# Teaching a nanobody to hold a DUF7828 domain

The target is a DUF7828 domain-containing protein from *Photorhabdus khanii*.

Target sequence: MHKTILQDVKLYMAFDSEDHYVMANKAEASGNSQWFCTDCHCPLKLRNDTAGEETWFEHAPDDETKKAQVTGCSHLLSEIRKRVFMME

Starting nanobody, numbered sequentially from its first residue: DVQLQESGGGSVQAGGSLTLSCTASGLNVNILAMGWYRQAPGKERELIATISSGAVAFYKDSVQGRFIITRDNTGDNTKSTVTLQMNRLKPEDTAVYYCNTRDPFTGERTWGQGTRVTVSS

Backbone model:
């Protein structure tokens, strides 16, 4: 089973609803619950690992139009290039 | 370094149209996100439209359907021009409009000087 690239791209910075940058490790304490991609402005969701030691944002497009649009995001394109050039 | 040149502002009656233009110059500017913000007197600057390096557009709800952002890059990746077509303008669109670039990986921003748009009733 192949995971979607959206779940594999971890973002550590986002815009909040007031257009301020927020680091993922400070996002929960910020009092905001809406975050957006620094490139494509797609909604993001906050994730952490099971141990709570790492926190990151993931793209969370909520319709098919946004899913298609996010494929042009620099963060996703960068990950695609990385995988192609690091093929083993 | 990235340099921004803005143009296209001015005064127009409600219902009219204006086109704003912004050219970013520098090395590899094609990888930057670009966008338009506006600031009305006494208010905070607000994002109104962005366009990713891959030409994916986002619009604030208040301008969706009226404003169109497009992007054109030179083949040598040293210039990127973003155009904001503003249609069916309303007095509440009156503001100083700022072009902006953003490095999507570092968060570094470059701001234009600002272009005044006045929409009279």
């Amino acid at each position: 089973m192949h995971k979607t690239i959206l779940q594999d791209v971890k973002l550590y910075m986002a815009f909040d609803s007031e257009d301020h940058y927020v680091m993922a490790n400070k996002a929960e304490a910020s009092g905001n619950s809406q975050w957006f991609c620094t490139d494509c402005h797609c909604p993001l969701k906050l994730r952490n690992d099971t141990a709570g030691e790492e926190t990151w944002f993931e793209h969370a497009p909520d319709d098919e139009t946004k899913k298609a649009q996010v494929t042009g995001c620099s963060h996703l394109l960068s990950e695609i290039r990385k995988r192609v050039f690091m093929m083993e | 370094d990235v340099q921004l040149q803005e143009s296209g502002g001015g005064s127009v009656q409600a219902g009219g149209s204006l086109t704003l233009s912004c050219t970013a110059s520098g090395l590899n500017v094609n990888i930057l996100a670009m966008g338009w913000y506006r600031q009305a007197p006494g208010k905070e600057r607000e994002l109104i439209a962005t366009i990713s390096s891959g030409a994916v557009a986002f619009y604030k709800d208040s301008v969706q359907g009226r404003f169109i952002i497009t992007r054109d890059n030179t083949g040598d990746n040293t210039k990127s021009t973003v155009t904001l077509q503003m249609n069916r303008l309303k007095p509440e669109d009156t503001a100083v409009y700022y072009c902006n670039t953003r490095d999507p990986f570092t968060g570094e921003r470059t701001w234009g000087q600002g272009t005044r748009v006045t929409v009279s009733s």

Every structure and every binding outcome here is a computed estimate, not a measurement, and only experiments could confirm them.

## S52N + P104I

This candidate changes S52 in the second binding loop (CDR2) and P104 in the third (CDR3). It outperforms the starting design in silico and becomes the parent sequence. The start had no reliable modelled placement, so there are no old contacts to compare. In the new model, the binder's N52 hydrogen-bonds to the target's D39 and to the backbone of G72. The binder's I104 lies against the target's T38, D39 and H75, and its own backbone hydrogen-bonds to T38. Asparagine's amide probably suits this polar spot, but the two edits' effects can't be separated.

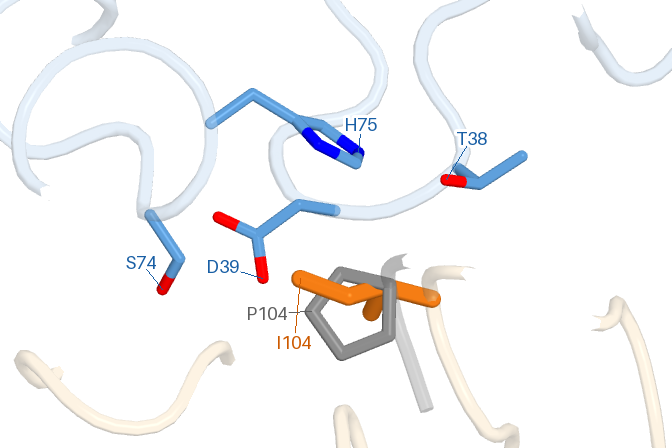
P104I up close, with the old side chain gray, the new one orange, and the target's T38, D39, S74 and H75 in blue. Here and below, any dashes link polar atoms that lie close in one sampled model; some don't hold up in repeat predictions, and the text doesn't count them.

## G54N + F58Y

Both edits are in CDR2, and the pair scores above the parent sequence in silico, so both are carried forward. G54 had no side chain to offer and made no lasting contact. N54 hydrogen-bonds to the target's S74 and to the backbone of G72. At 58, one aromatic ring replaces another, and both rest against the target's H41. The new hydrogen bonds make N54 the likelier source of the gain, though the pair was never split.

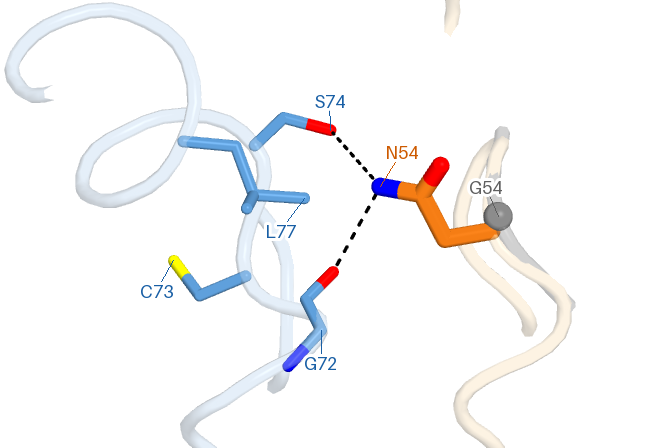
G54N beside the target's G72, C73, S74 and L77.

## V56L + Y58N

Here a CDR2 valine grows by one carbon and the neighboring tyrosine becomes asparagine. The candidate scores far below the parent sequence in silico, which stays in place. Yet the contacts look healthy: L56 keeps V56's hold on the target's Q69 and G72 and adds C40, while N58 still touches H41. The contact list doesn't explain so large a predicted drop.

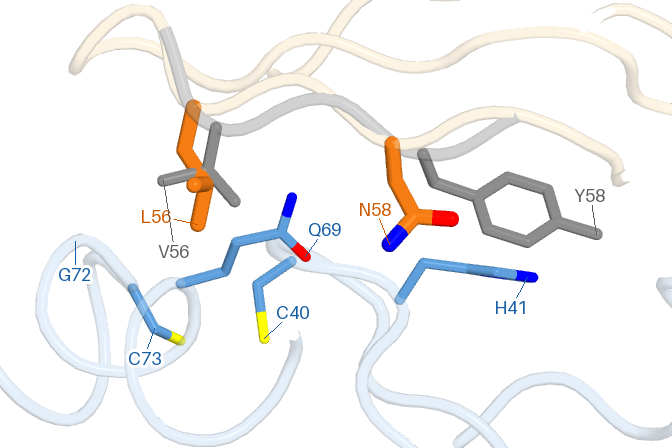
V56L and Y58N with the target's C40, H41, Q69, G72 and C73.

## S53L + R109D

One edit puts a greasy leucine in CDR2; the other swaps a positive charge for a negative one in CDR3. Together they underperform the parent sequence by a wide margin in silico, and neither is kept. In the parent, the binder's S53 hydrogen-bonds to the target's S74, while R109 forms a salt bridge with D19 and leans on F15. The candidate loses its reliable placement altogether. An aspartate facing the target's D19 would probably be repelled, though S53L may share the blame.

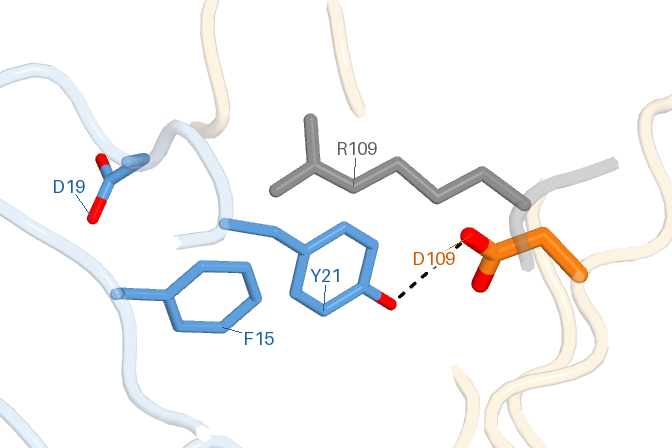
R109D with the target's F15, D19 and Y21.

## Y58S + T106H

Y58 in CDR2 shrinks to serine, and T106 in CDR3 becomes histidine. In silico, the result falls far below the parent sequence, which remains the base. The parent's Y58 covers the target's H41, and T106 hydrogen-bonds to Y21 through its backbone. Neither contact survives in a dependable model. Serine has no ring to lay against H41, which may matter; the part played by T106H is unclear.

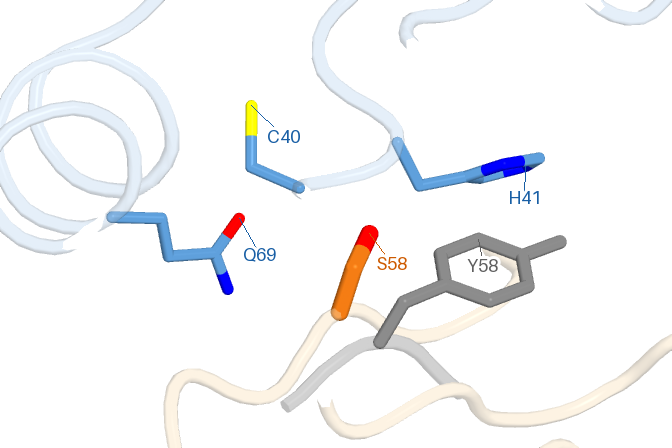
Y58S with the target's C40, H41 and Q69.

## G107F + R109Q

Two CDR3 positions change: a bare glycine gains an aromatic ring, and a charged arginine becomes a neutral amide. The candidate outperforms the parent sequence in silico and takes its place. G107 only grazed the target's F15 and Y21, whereas F107 sits firmly against M13 and Y21. Q109 gives up R109's salt bridge with D19 and rests on Y21 instead. Elsewhere, the binder's Y37 loses its contacts with D19, N54 loses its bond to S74, and L47 now touches D19. The ring's added hydrophobic surface may outweigh the lost charge pairing.

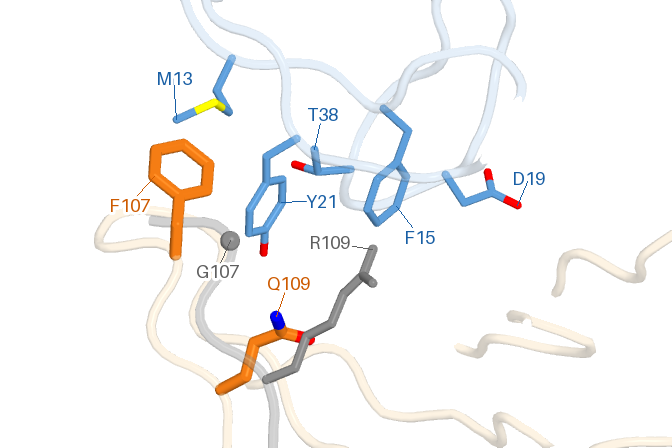
G107F and R109Q with the target's M13, F15, D19, Y21 and T38.

## N54G + R102F

This pair removes the CDR2 asparagine and puts phenylalanine in place of a CDR3 arginine. It scores about level with the parent sequence in silico, so the parent stays. G54 loses the hydrogen bond to the target's G72 backbone. R102 had lain on F15 and Y21 and bonded to the backbone of T38; F102 gives up that bond but touches M13, Y21 and T38. Perhaps the ring's broad surface makes up for the lost polar contacts.

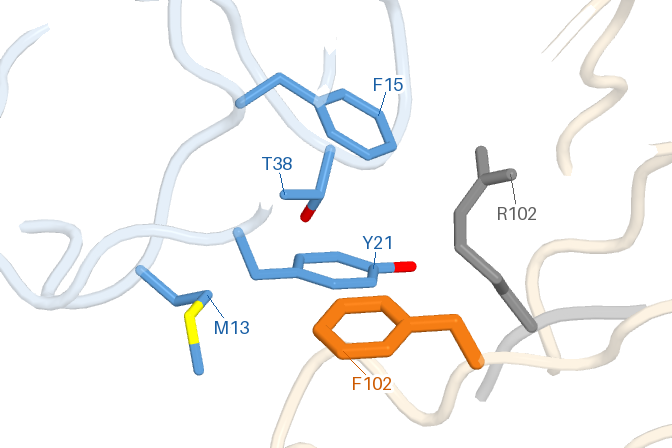
R102F with the target's M13, F15, Y21 and T38.

## N54K + Y58R

Two long, positively charged side chains enter CDR2. The candidate lands far below the parent sequence in silico and is set aside. N54's hydrogen bond to the target's G72 backbone and Y58's contact with H41 both disappear, along with any trustworthy placement. Bulk and charge may fit poorly where a compact amide and a ring sat before, but the edits can't be told apart.

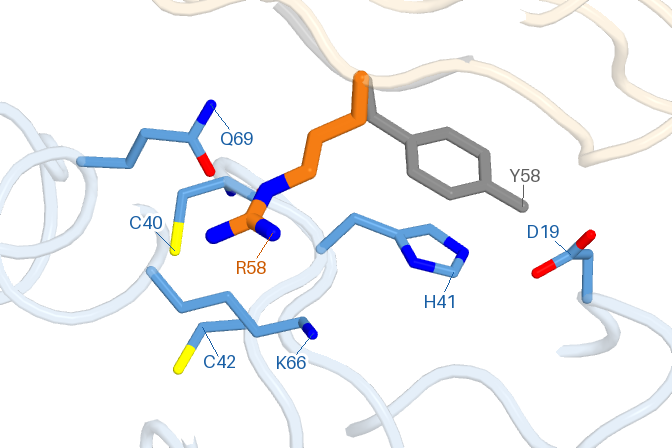
Y58R laid onto the parent's pose, near the target's D19, C40, H41, C42, K66 and Q69.

## N52K + I104H

Lysine replaces the CDR2 asparagine, and histidine replaces the CDR3 isoleucine. The parent sequence keeps its place, as this candidate scores far lower in silico. N52 had hydrogen-bonded to the target's D39 and G72 backbone, while I104 covered D39, S74 and H75. No reliable placement remains. A lysine might be expected to like acidic D39, so charge attraction alone evidently does not rescue the pair.

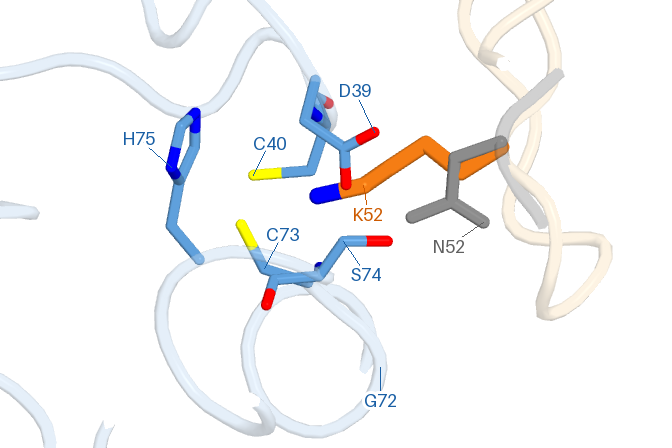
N52K laid onto the parent's pose, near the target's D39, C40, G72, C73, S74 and H75.

## V56A + F107P

Valine is trimmed to alanine in CDR2, and the CDR3 phenylalanine becomes proline. In silico, the pair underperforms the parent sequence by a large margin and is dropped. A56 still touches the target's G72 but no longer reaches Q69. P107 keeps F107's contacts with M13 and Y21, and N54 even gains a hydrogen bond to S74. The smaller alanine and the loss of the aromatic ring may both cost something, though the surviving contacts don't account for the size of the fall.

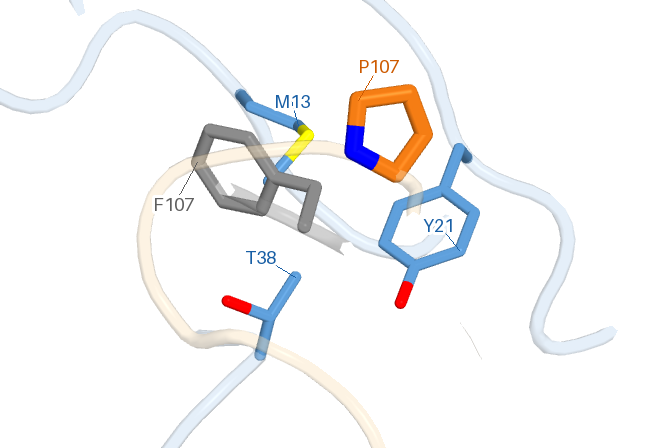
F107P with the target's M13, Y21 and T38.

## V56P

This single edit puts proline at the same CDR2 position. It scores far below the parent sequence in silico, and valine stays. V56 had rested on the target's Q69 and G72; with P56, the model finds no dependable placement. Since nothing else changed, the predicted loss belongs to this edit. Proline's rigid ring may disturb the loop's shape.

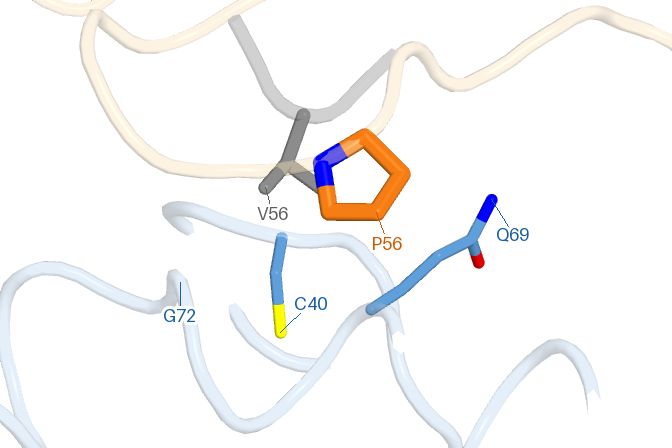
V56P laid onto the parent's pose, near the target's C40, Q69 and G72.

## N52Y + Q109A

A large aromatic side chain replaces the CDR2 asparagine, while the CDR3 glutamine is cut back to alanine. The outcome is far below the parent sequence in silico, so neither edit is kept. The parent's N52 bonds to the target's D39 and G72 backbone, and Q109 leans on Y21; the candidate has no reliable placement. Tyrosine is probably too bulky for asparagine's spot, though Q109A could also contribute.

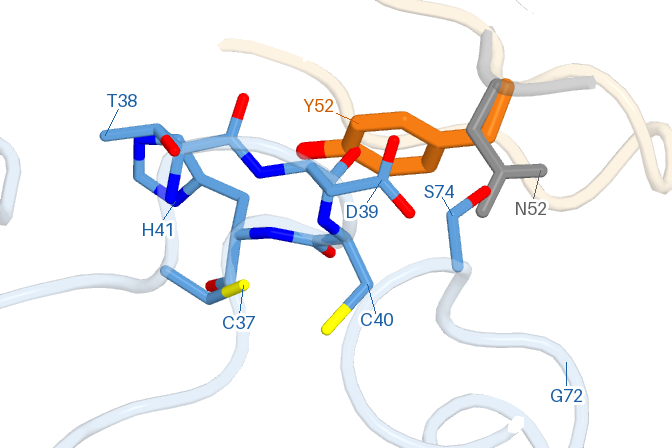
N52Y laid onto the parent's pose, near the target's C37, T38, D39, C40, H41, G72 and S74.

## V56Y + R102T

Here the CDR2 valine becomes a large tyrosine, and the long CDR3 arginine becomes a short threonine. The candidate scores far below the parent sequence in silico, which carries on unchanged. Y56 keeps the target's Q69 but loses G72. T102 only skims Y21, without R102's contact with F15 or its bond to the T38 backbone. New contacts from L47 to F15 and from N54 to S74 don't offset this. Threonine is probably too short to replace arginine's reach.

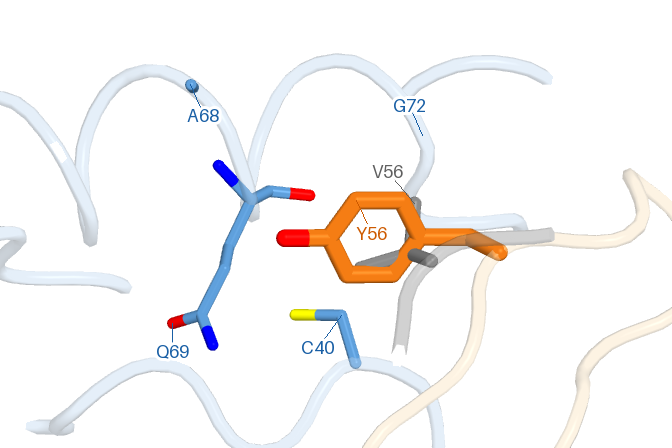
V56Y with the target's C40, A68, Q69 and G72.

## R102M + F107Y

Both edits are in CDR3, and both keep a sizeable side chain. The pair still scores below the parent sequence in silico, by a clear but less dramatic margin, and is not adopted. M102 touches the target's Y21 and T38 but loses F15 and the bond to T38's backbone. Y107 gains a hydrogen bond to the backbone of Y12 and keeps M13, yet gives up Y21. The binder's I104 also loses D39 and H75. The added hydroxyl may shift the ring away from its earlier partners.

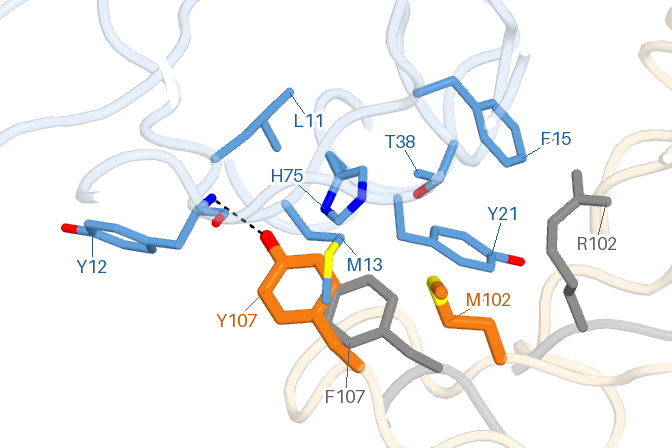
F107Y and R102M with the target's L11, Y12, M13, F15, Y21, T38 and H75.

## Y58D + I104Q

A negative charge replaces the CDR2 ring, and a polar amide replaces the CDR3 isoleucine. In silico, this falls far short of the parent sequence, which is retained. Gone are Y58's contact with the target's H41 and I104's with D39, S74 and H75, as the placement is no longer reliable. Both edits trade hydrophobic surface for polarity, a plausible but unseparated cause.

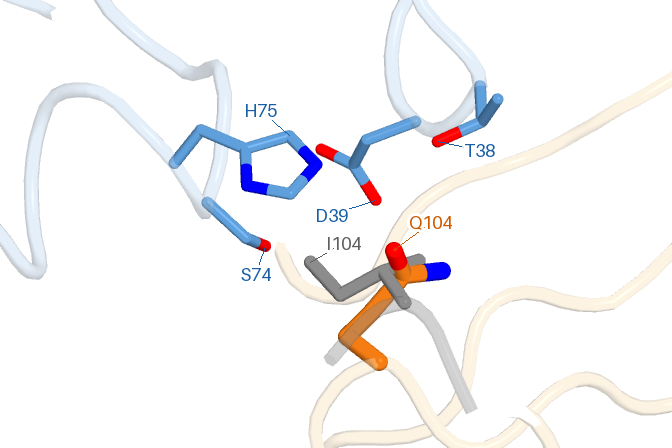
I104Q laid onto the parent's pose, near the target's T38, D39, S74 and H75.

## S53A

This lone edit removes a hydroxyl from CDR2. It scores above the parent sequence in silico and becomes the new parent. S53 had hydrogen-bonded to the target's S74; A53 scarcely meets it. The neighboring N54 now makes a hydrogen bond to S74 instead. That handover may be why losing the serine's own bond does no predicted harm.

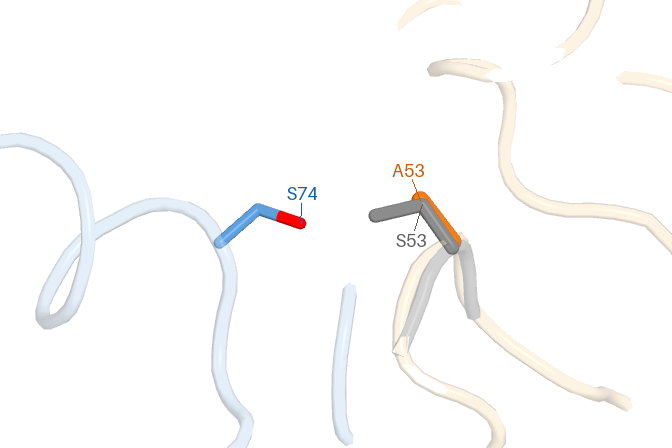
S53A beside the target's S74.

## R102D + I104L

In CDR3, arginine becomes a short, negatively charged aspartate, and isoleucine becomes its isomer leucine. The candidate scores far below the parent sequence in silico and goes no further. D102 makes a hydrogen bond to the target's Y21 but loses F15 and T38. L104 holds D39 and H75 and adds S74, while the binder's F105 lets go of H75. Aspartate probably can't span what arginine covers; leucine's contacts give no obvious reason for a loss.

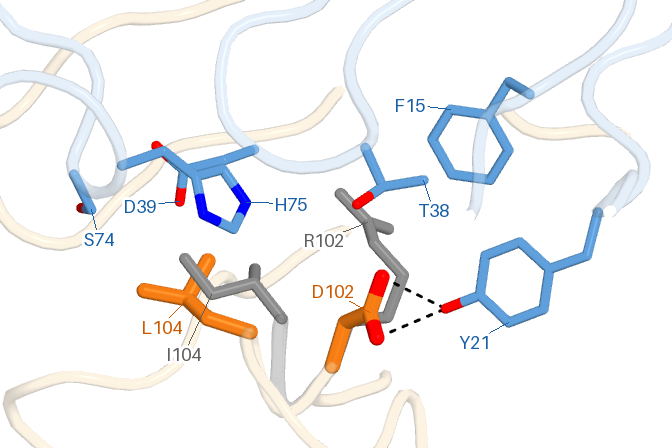
I104L and R102D with the target's F15, Y21, T38, D39, S74 and H75.

## N52L + F107I

Leucine replaces the CDR2 asparagine, and isoleucine replaces the CDR3 phenylalanine. Far below the parent sequence in silico, the pair is discarded. N52's hydrogen bonds to the target's D39 and G72 backbone vanish with the reliable placement, as do F107's contacts with M13 and Y21. Leucine cannot form side-chain hydrogen bonds, which may be part of the problem.

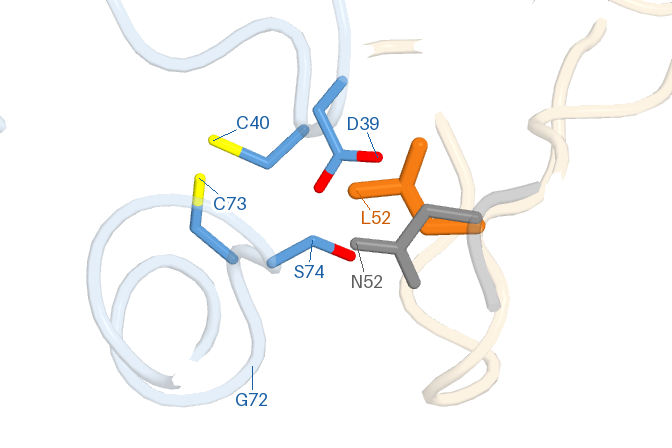
N52L laid onto the parent's pose, near the target's D39, C40, G72, C73 and S74.

## Y58N + R102I

Asparagine returns at 58 in CDR2, this time with isoleucine at 102 in CDR3. The candidate scores far below the parent sequence in silico, and the parent stands. Y58's contact with the target's H41 is lost, as are R102's with F15, Y21 and the T38 backbone, because no dependable placement remains. Isoleucine has neither arginine's reach nor its hydrogen-bonding ability, a possible factor alongside the lost ring.

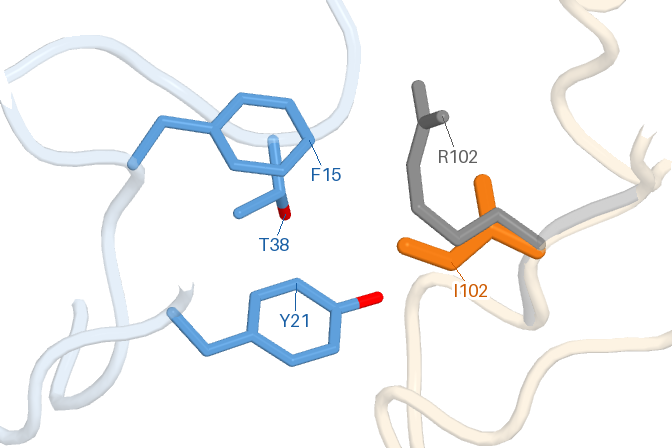
R102I laid onto the parent's pose, near the target's F15, Y21 and T38.

## The resulting design

The overall best is the S53A candidate, which also carries S52N, P104I, G54N, F58Y, G107F and R109Q. It scores far above the starting design in silico, with a confident modelled interface.

Final sequence: DVQLQESGGGSVQAGGSLTLSCTASGLNVNILAMGWYRQAPGKERELIATINANAVAYYKDSVQGRFIITRDNTGDNTKSTVTLQMNRLKPEDTAVYYCNTRDIFTFEQTWGQGTRVTVSS

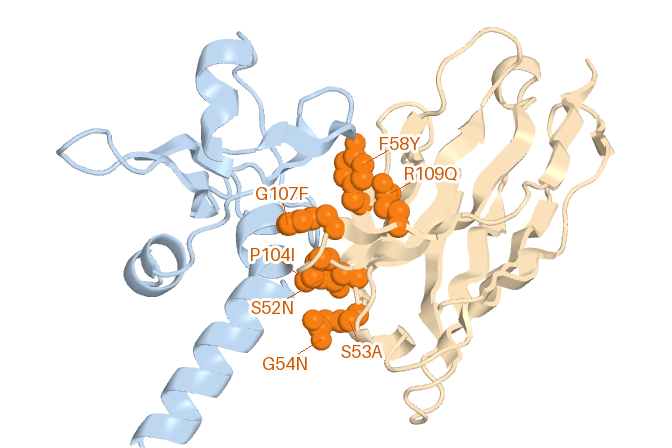
The whole final complex, target pale blue and binder pale orange, with side chains that differ from the start as orange spheres.

## What this target wants from a binder

The predictions favor a compact, polar CDR2 tip against the target's D39, G72 and S74. Asparagine at 52 serves it best: lysine, tyrosine and leucine all came with large predicted losses, though always beside another edit. N54 adds useful hydrogen bonds, but glycine there held level when paired with R102F. At 53, small alanine is favored on its own evidence.

Next to that tip, keep valine at 56. Proline is clearly disfavored by itself; leucine, alanine and tyrosine also fared badly, but in company. At 58, an aromatic ring over the target's H41 looks best, since asparagine, serine, arginine and aspartate all appeared in candidates that fell far behind.

In CDR3, the predictions favor a broad side chain at 102, near the target's F15, Y21 and T38. Arginine is the safe choice and phenylalanine a possible alternative, while short or acidic replacements look risky. Isoleucine at 104 suits the patch around D39 and H75, and phenylalanine at 107 suits M13 and Y21. Glutamine at 109 works alongside F107; aspartate, close to the target's own D19, is best avoided. Most of these edits were tested in pairs, so single changes would be the most informative next step.